Designing a nanobody against a death-on-curing protein

The target is a death-on-curing protein from Trichococcus, or possibly one domain of it.

Target sequence: MNYLTEEQLIQINARIIQKFTPQEIIGVREKEGLNAVVEAPKATAFGEDAYPTIFDKAAVLLLGIAGKQLFQNANKRTAIAATDIFLHINGYTATWEHDEYIAFVMDVVQRSEETTNDFDELKQDTSAKLQEKYKTKN

Starting nanobody: QVQLQESGGGLVQAGGSLRLSCKASGIVFSIAFMTWYRQAPGKERELVALISSEGIIITVDSVKGRFTISRDNVQNTVYLEMNNLKPEDTAVYYCNANSSSTGRNYWGQGTQVTVSS

Predicted starting complex, target first:
């Protein structure tokens, strides 16, 4: 299992801003949150993975970046790029159009802001959607 | 028709260097994720390095600081510069290309890298 580092997330955010919104400030807003997001996919409980599938891990990564305002700018686009790269380095590739992916992430983030007790359901829905839209590289 | 052609493999002494190339045709290279994999005899194929269409680089820890991936969007070529080679780097190295919008991926034929001790 190949995981992203804090440094790689920072690089992704910087490249996204440079490409799409170069007028925006590049920077980390929540340094401790950045570490937490990088470590969350690796989490274990009682000696077992808290997020057992690659898509569960990817969902946690996506929601953690998009919903937590880790960076000064471009959190949603960074979450998309980081999640896509995470799945690619683990042998998966996207089948959906970029605009479709953006629309999904905007919906997921809005849902996360509207509910307090549905977070596990949101993760499960996100994981299932990613599994639908990603295929193995074979 | 998509083709990926690897070159630059060979036999080298430990501590030596090689530069692998993968020339792509039949794809829109500027939007492709380009990845190097390797497969040693009796082992599963493993990731070595990836470079995204945006220029984002991921390198696995076992080769970090020794291998550098790069791309040339004018020549439609991805490179793997391998330095300080070790016997455990001995493998067939494969180029992989994927368009982010289609889910289709393509593999080269592979190029053998052999590092003698």

Both chains are numbered sequentially, without an antibody numbering scheme. The site spans a helical face of the target, including Ile12, Arg15, Ile85, His88 and Ile89, a strand at Thr93, and the chain's end around Lys137. Initially, the binder's Phe33 in CDR1, Leu47 in the framework, and Leu50, Ile56 and Ile58 in CDR2 cover the helices, while CDR3 reaches the strand and tail. Every structure and effect on binding here is computed by structure prediction, not measured. Each mutant is made from, and compared with, the current lead, which at first is the starting nanobody.

Will changing Asn96 to Tyr in CDR3 let the binder engage the target more strongly? No, it is predicted to bind less strongly. Asn96 only grazes the target's Lys137, and the larger ring does little more, brushing Gly91 too. The pose shifts: new contacts form along the helices, but the binder's Tyr37 loses its hydrogen bond to Lys137 and its Ile58 leaves Ile89. The change is dropped.

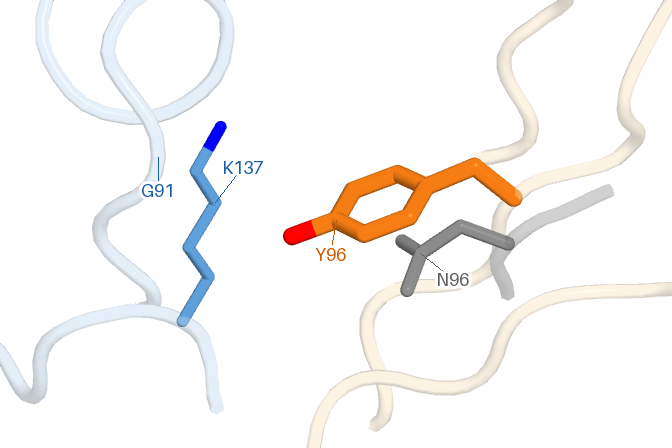
Asn96 to Tyr near Gly91 and Lys137, with the old side chain gray, the new one orange and target residues blue. Each close-up shows one of several predicted models, with close polar atoms joined by dashes; a bond that most other predictions lack is treated as absent in the text.

How does Ile58 to Ser in CDR2 affect the bound state? It is greatly destabilised in the model, and the current lead stays. Ile58 rests against the target's Gln8, Ile85 and Ile89, whereas the mutant cannot be placed reliably. A small, polar serine probably leaves that greasy patch uncovered.

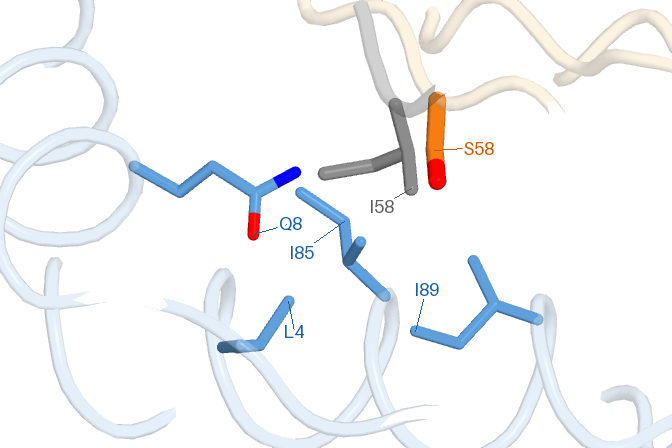
Ile58 to Ser beside the target's Leu4, Gln8, Ile85 and Ile89.

Do Ile57 to Gln in CDR2 and Thr102 to Phe in CDR3 give the target a stronger partner? No, a roughly equivalent one is predicted. Ile57 just skims the target's Gln11, and Gln57 makes no lasting contact, nor does either side chain at 102. Both positions seem peripheral, and neither change is kept.

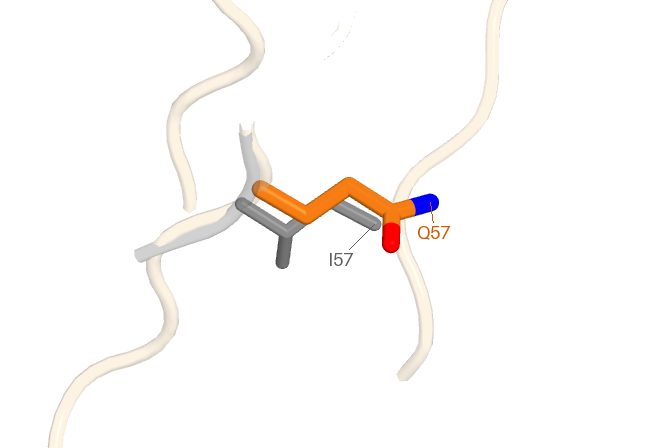
Ile57 to Gln, with no target residue near enough to draw.

Will Asn105 to Asp in CDR3 tighten the binder's hold? Yes, predicted binding is far stronger. Asn105 leans on the target's Lys137; aspartate keeps that contact, reaches Thr93 and hydrogen-bonds to the backbone of Asn138. Its negative charge plausibly suits the neighbouring lysine. The binder's Asn98 also gains a bond to the backbone of Ala94, though Tyr37 gives up its bond to Lys137. This mutant becomes the current lead.

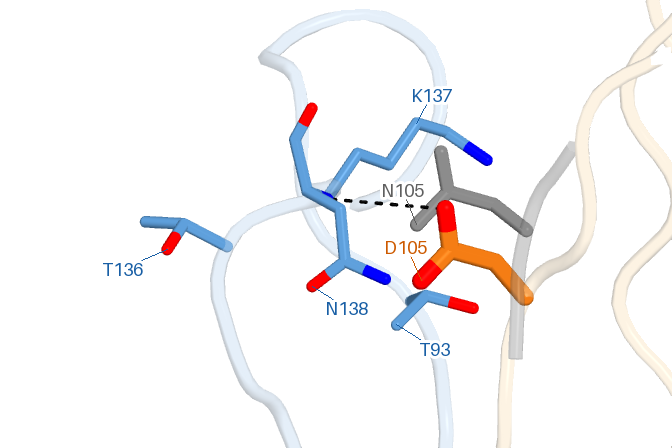
Asn105 to Asp among the target's Thr93, Thr136, Lys137 and Asn138.

What do Ile56 to Lys in CDR2 and Asp105 to Gln in CDR3 do to the complex? They are predicted to destabilise it severely, and both are dropped. No dependable pose emerges. Ile56 nestles among the target's Ile12, Arg15, Ile16 and Ile85, where lysine would put a positive charge beside an arginine and nonpolar groups. Glutamine removes the charge near Lys137. Either could be responsible.

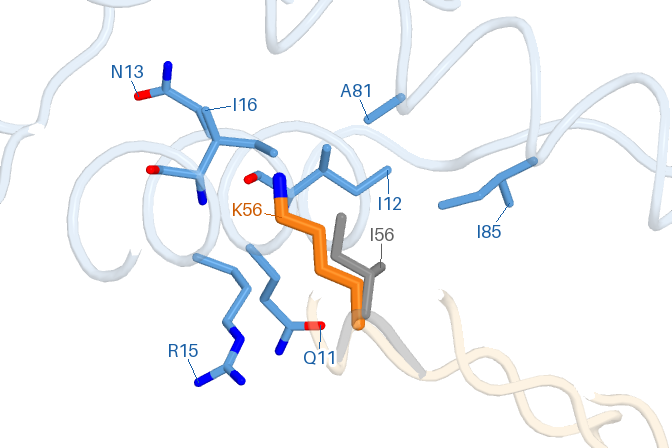
Ile56 to Lys, laid onto the earlier design's pose, among the target's Ile12, Arg15, Ile16 and Ile85.

Does Asn98 to Ala in CDR3 make a stronger partner for the target? Yes, the model expects a stronger one. Asparagine hydrogen-bonds to the target's His88, Thr93 and the Ala94 backbone, while alanine hardly reaches His88 and Thr93. Elsewhere, however, the binder's Phe33 meets Asp84, Tyr37 recovers its bond to Lys137, and Ile58 touches Ile89. Perhaps the smaller side chain lets the whole surface settle, outweighing the lost bonds. This is the new current lead.

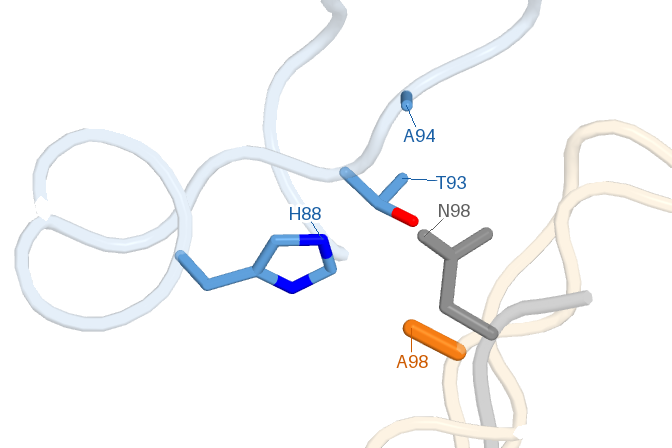
Asn98 to Ala facing the target's His88, Thr93 and Ala94.

Will Gly55 to Ile in CDR2 and Ala98 to Phe in CDR3 strengthen engagement? No, predicted binding is far weaker, so neither is kept. Gly55 lightly touches the target's Arg15, and Ala98 its His88 and Thr93; with both enlarged, the model finds no convincing pose. Crowding is a reasonable guess, but the blame cannot be placed on either change alone.

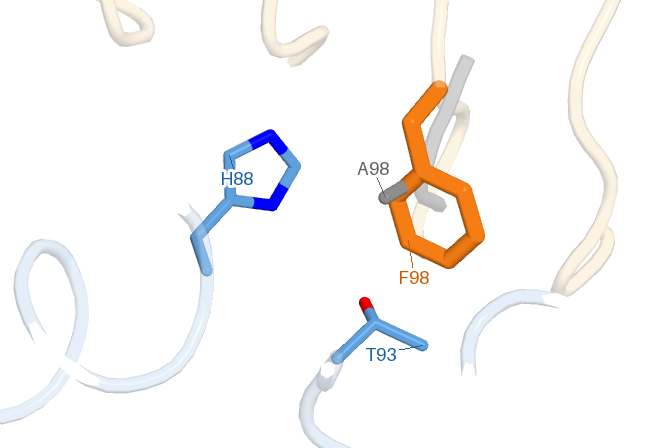
Ala98 to Phe next to the target's His88 and Thr93.

How does the bound state respond to Gly55 to Asp in CDR2 with Ser101 to Gly in CDR3? It is stabilised in the prediction, and this mutant takes over as the current lead. Asp55 turns a glancing contact with the target's Arg15 into a salt bridge. Ser101 has no steady contact, but Gly101 forms backbone-to-backbone hydrogen bonds with Ala94 and Trp96, and the binder's Gly103 also bonds to Ala94. Glycine's flexibility may let the loop lie along the strand. Both changes add contacts, so the credit cannot be divided.

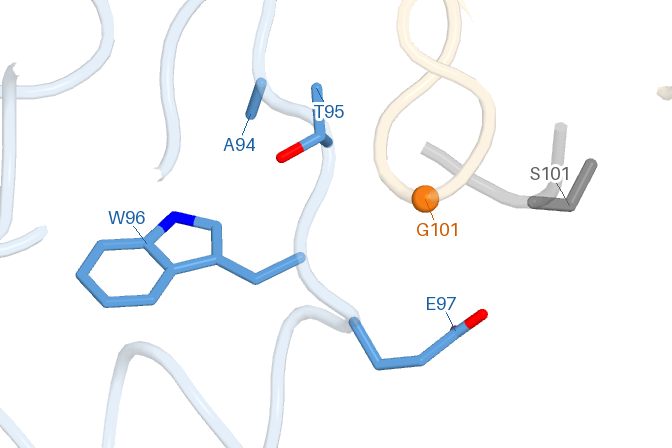
Ser101 to Gly alongside the target's Ala94, Thr95, Trp96 and Glu97.

Does Arg104 to Asp in CDR3 offer the target a stronger partner? No, the computed result is about the same, and the change is left out. Arginine grazes the target's Thr93, whereas aspartate forms a salt bridge with Lys135. The contacts do not explain why this brings no gain, though salt bridges exposed to water often contribute little.

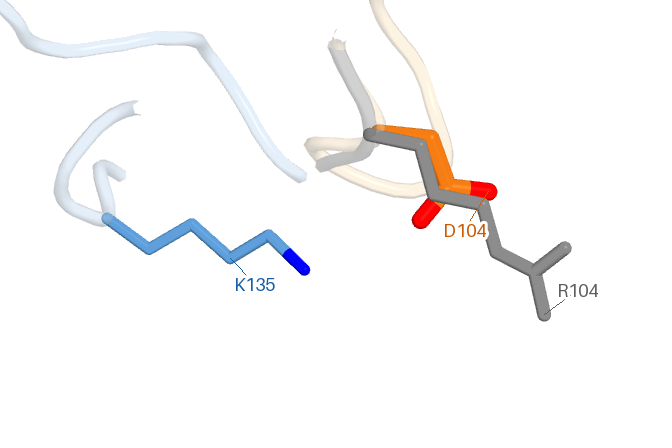
Arg104 to Asp near the target's Lys135.

Will Ile58 to Met in CDR2 and Ser99 to Ala in CDR3 help the binder grip more strongly? No, it is expected to grip less strongly, and the current lead stands. Methionine keeps the target's Gln8 and Ile85 but misses Ile89, as the binder's Leu50 now does too. Ala99 loses serine's faint touch on Thr93, and Gly101 loses its bond to Ala94. Branched isoleucine may fit the helical patch better, although either change could contribute.

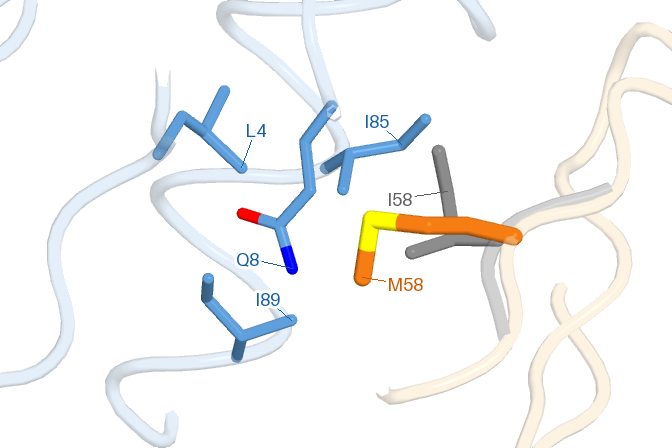
Ile58 to Met, with the old binder laid onto the new pose, near the target's Leu4, Gln8, Ile85 and Ile89.

What is the effect of Asn96 to Ile in CDR3 on the complex? A large destabilisation is predicted, so asparagine stays. In the current lead, Asn96 hydrogen-bonds to the target's Lys137; isoleucine cannot, and makes no stable contact. Despite some new contacts elsewhere, the binder's Tyr37 loses its bond to that lysine, just as with tyrosine at 96. A small polar residue here seems to help seat Lys137.

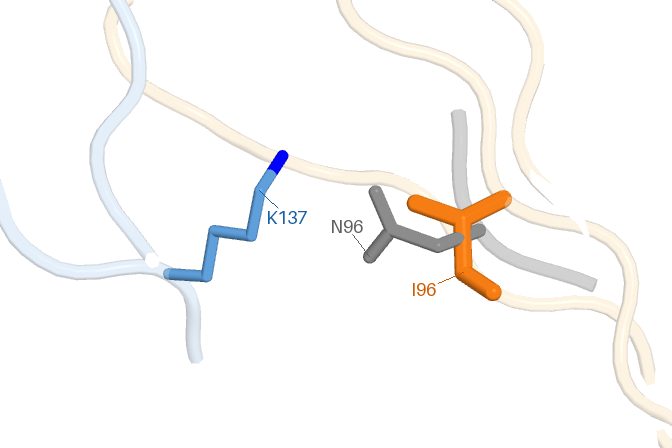
Asn96 to Ile beside the target's Lys137.

Does Asp105 to His in CDR3 yield a stronger partner? No, a far weaker one in the model, and it is set aside. Asp105 by now touches the target's Lys137 and hydrogen-bonds with both the backbone and side chain of Asn138. Histidine bonds to the Lys137 backbone instead, as does the binder's Trp107, and both lose their bonds to Asn138. The bulkier, largely neutral ring apparently holds the tail differently.

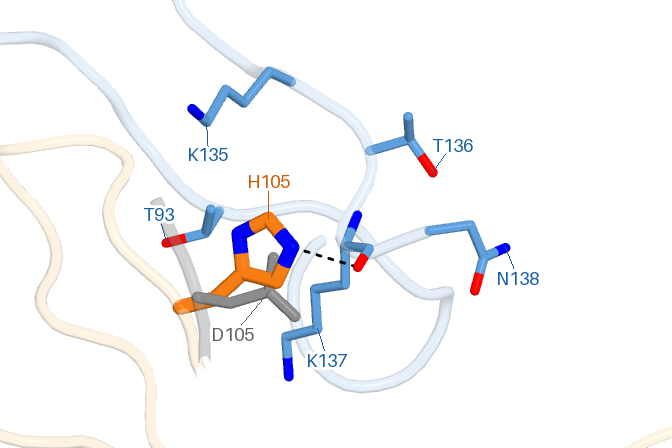
Asp105 to His near the target's Thr93, Lys135, Thr136, Lys137 and Asn138.

Will Asp105 to Glu let the binder engage more strongly? No, far less strongly, by prediction, so aspartate remains. Glutamate retains the charge, the contact with the target's Lys137 and a bond to the Asn138 backbone, but loses the other links to Asn138. Farther off, the binder's Lys64 loses a salt bridge with Glu7. Charge alone seems insufficient when the side chain is one carbon longer.

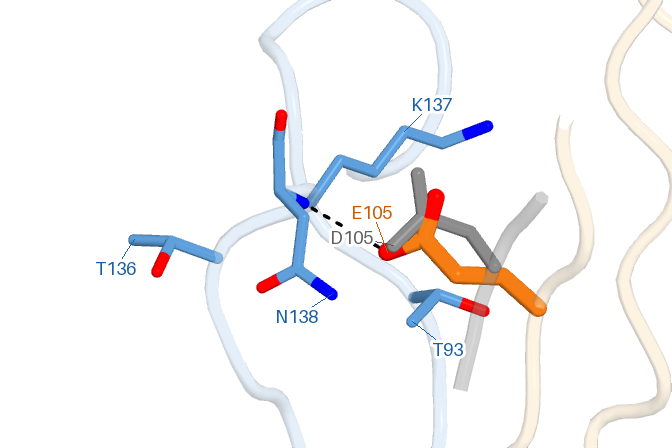
Asp105 to Glu among the target's Thr93, Thr136, Lys137 and Asn138.

How does Asp105 to Gln, by itself, affect the bound state? It is sharply destabilised in the model, and the change is discarded. Glutamine still touches the target's Lys137 but leaves Asn138 for the backbone of Thr136. Taken with asparagine, histidine and glutamate, this suggests that the position needs both short reach and negative charge.

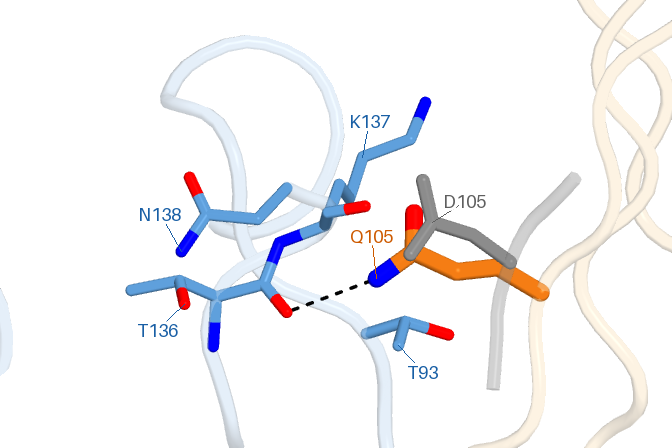
Asp105 to Gln among the target's Thr93, Thr136, Lys137 and Asn138.

Does Ile57 to Gln in CDR2, on its own, give the target a stronger partner? No, an equivalent one is predicted, and the current lead stays. Neither side chain keeps in contact with the target, which probably explains the indifference.

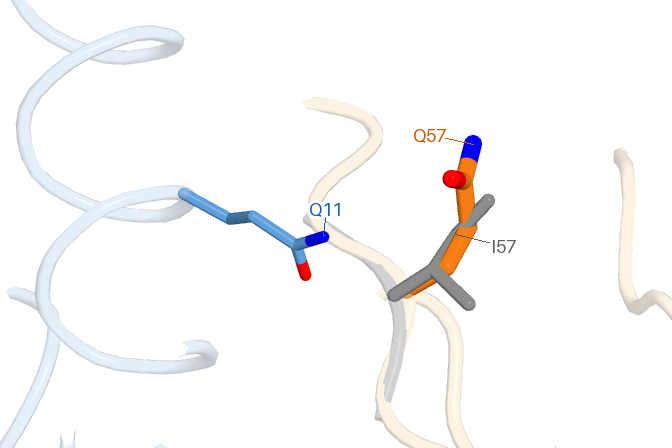
Ile57 to Gln, with the target's Gln11 drawn.

The best design overall carries Gly55 to Asp, Asn98 to Ala, Ser101 to Gly and Asn105 to Asp. It has a confidently modelled interface and is predicted to bind far better than the start.

Final nanobody: QVQLQESGGGLVQAGGSLRLSCKASGIVFSIAFMTWYRQAPGKERELVALISSEDIIITVDSVKGRFTISRDNVQNTVYLEMNNLKPEDTAVYYCNAASSGTGRDYWGQGTQVTVSS

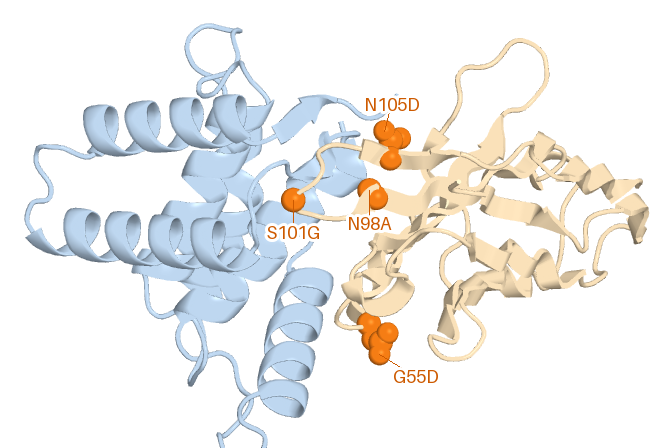
The whole final complex, with the target pale blue, the binder pale orange and side chains that differ from the start as orange spheres.

Against this target, the predictions favor nonpolar cover for the helices, supplied by the binder's Phe33, Leu47, Leu50, Ile56 and especially Ile58. At the target's tail they favor Asp105 to hold Asn138, with Asn96 and Tyr37 bonding to Lys137. They prefer a small Ala98 opposite His88 and Thr93 and, as a pair, Asp55 facing Arg15 with Gly101 along the strand. They argue against serine at 58, bulky or greasy residues at 96, and longer or neutral ones at 105. Lysine at 56, methionine at 58, isoleucine at 55 and phenylalanine at 98 are suspect, though each appears only alongside another change. The changes tried at 57, 102 and 104 make little predicted difference.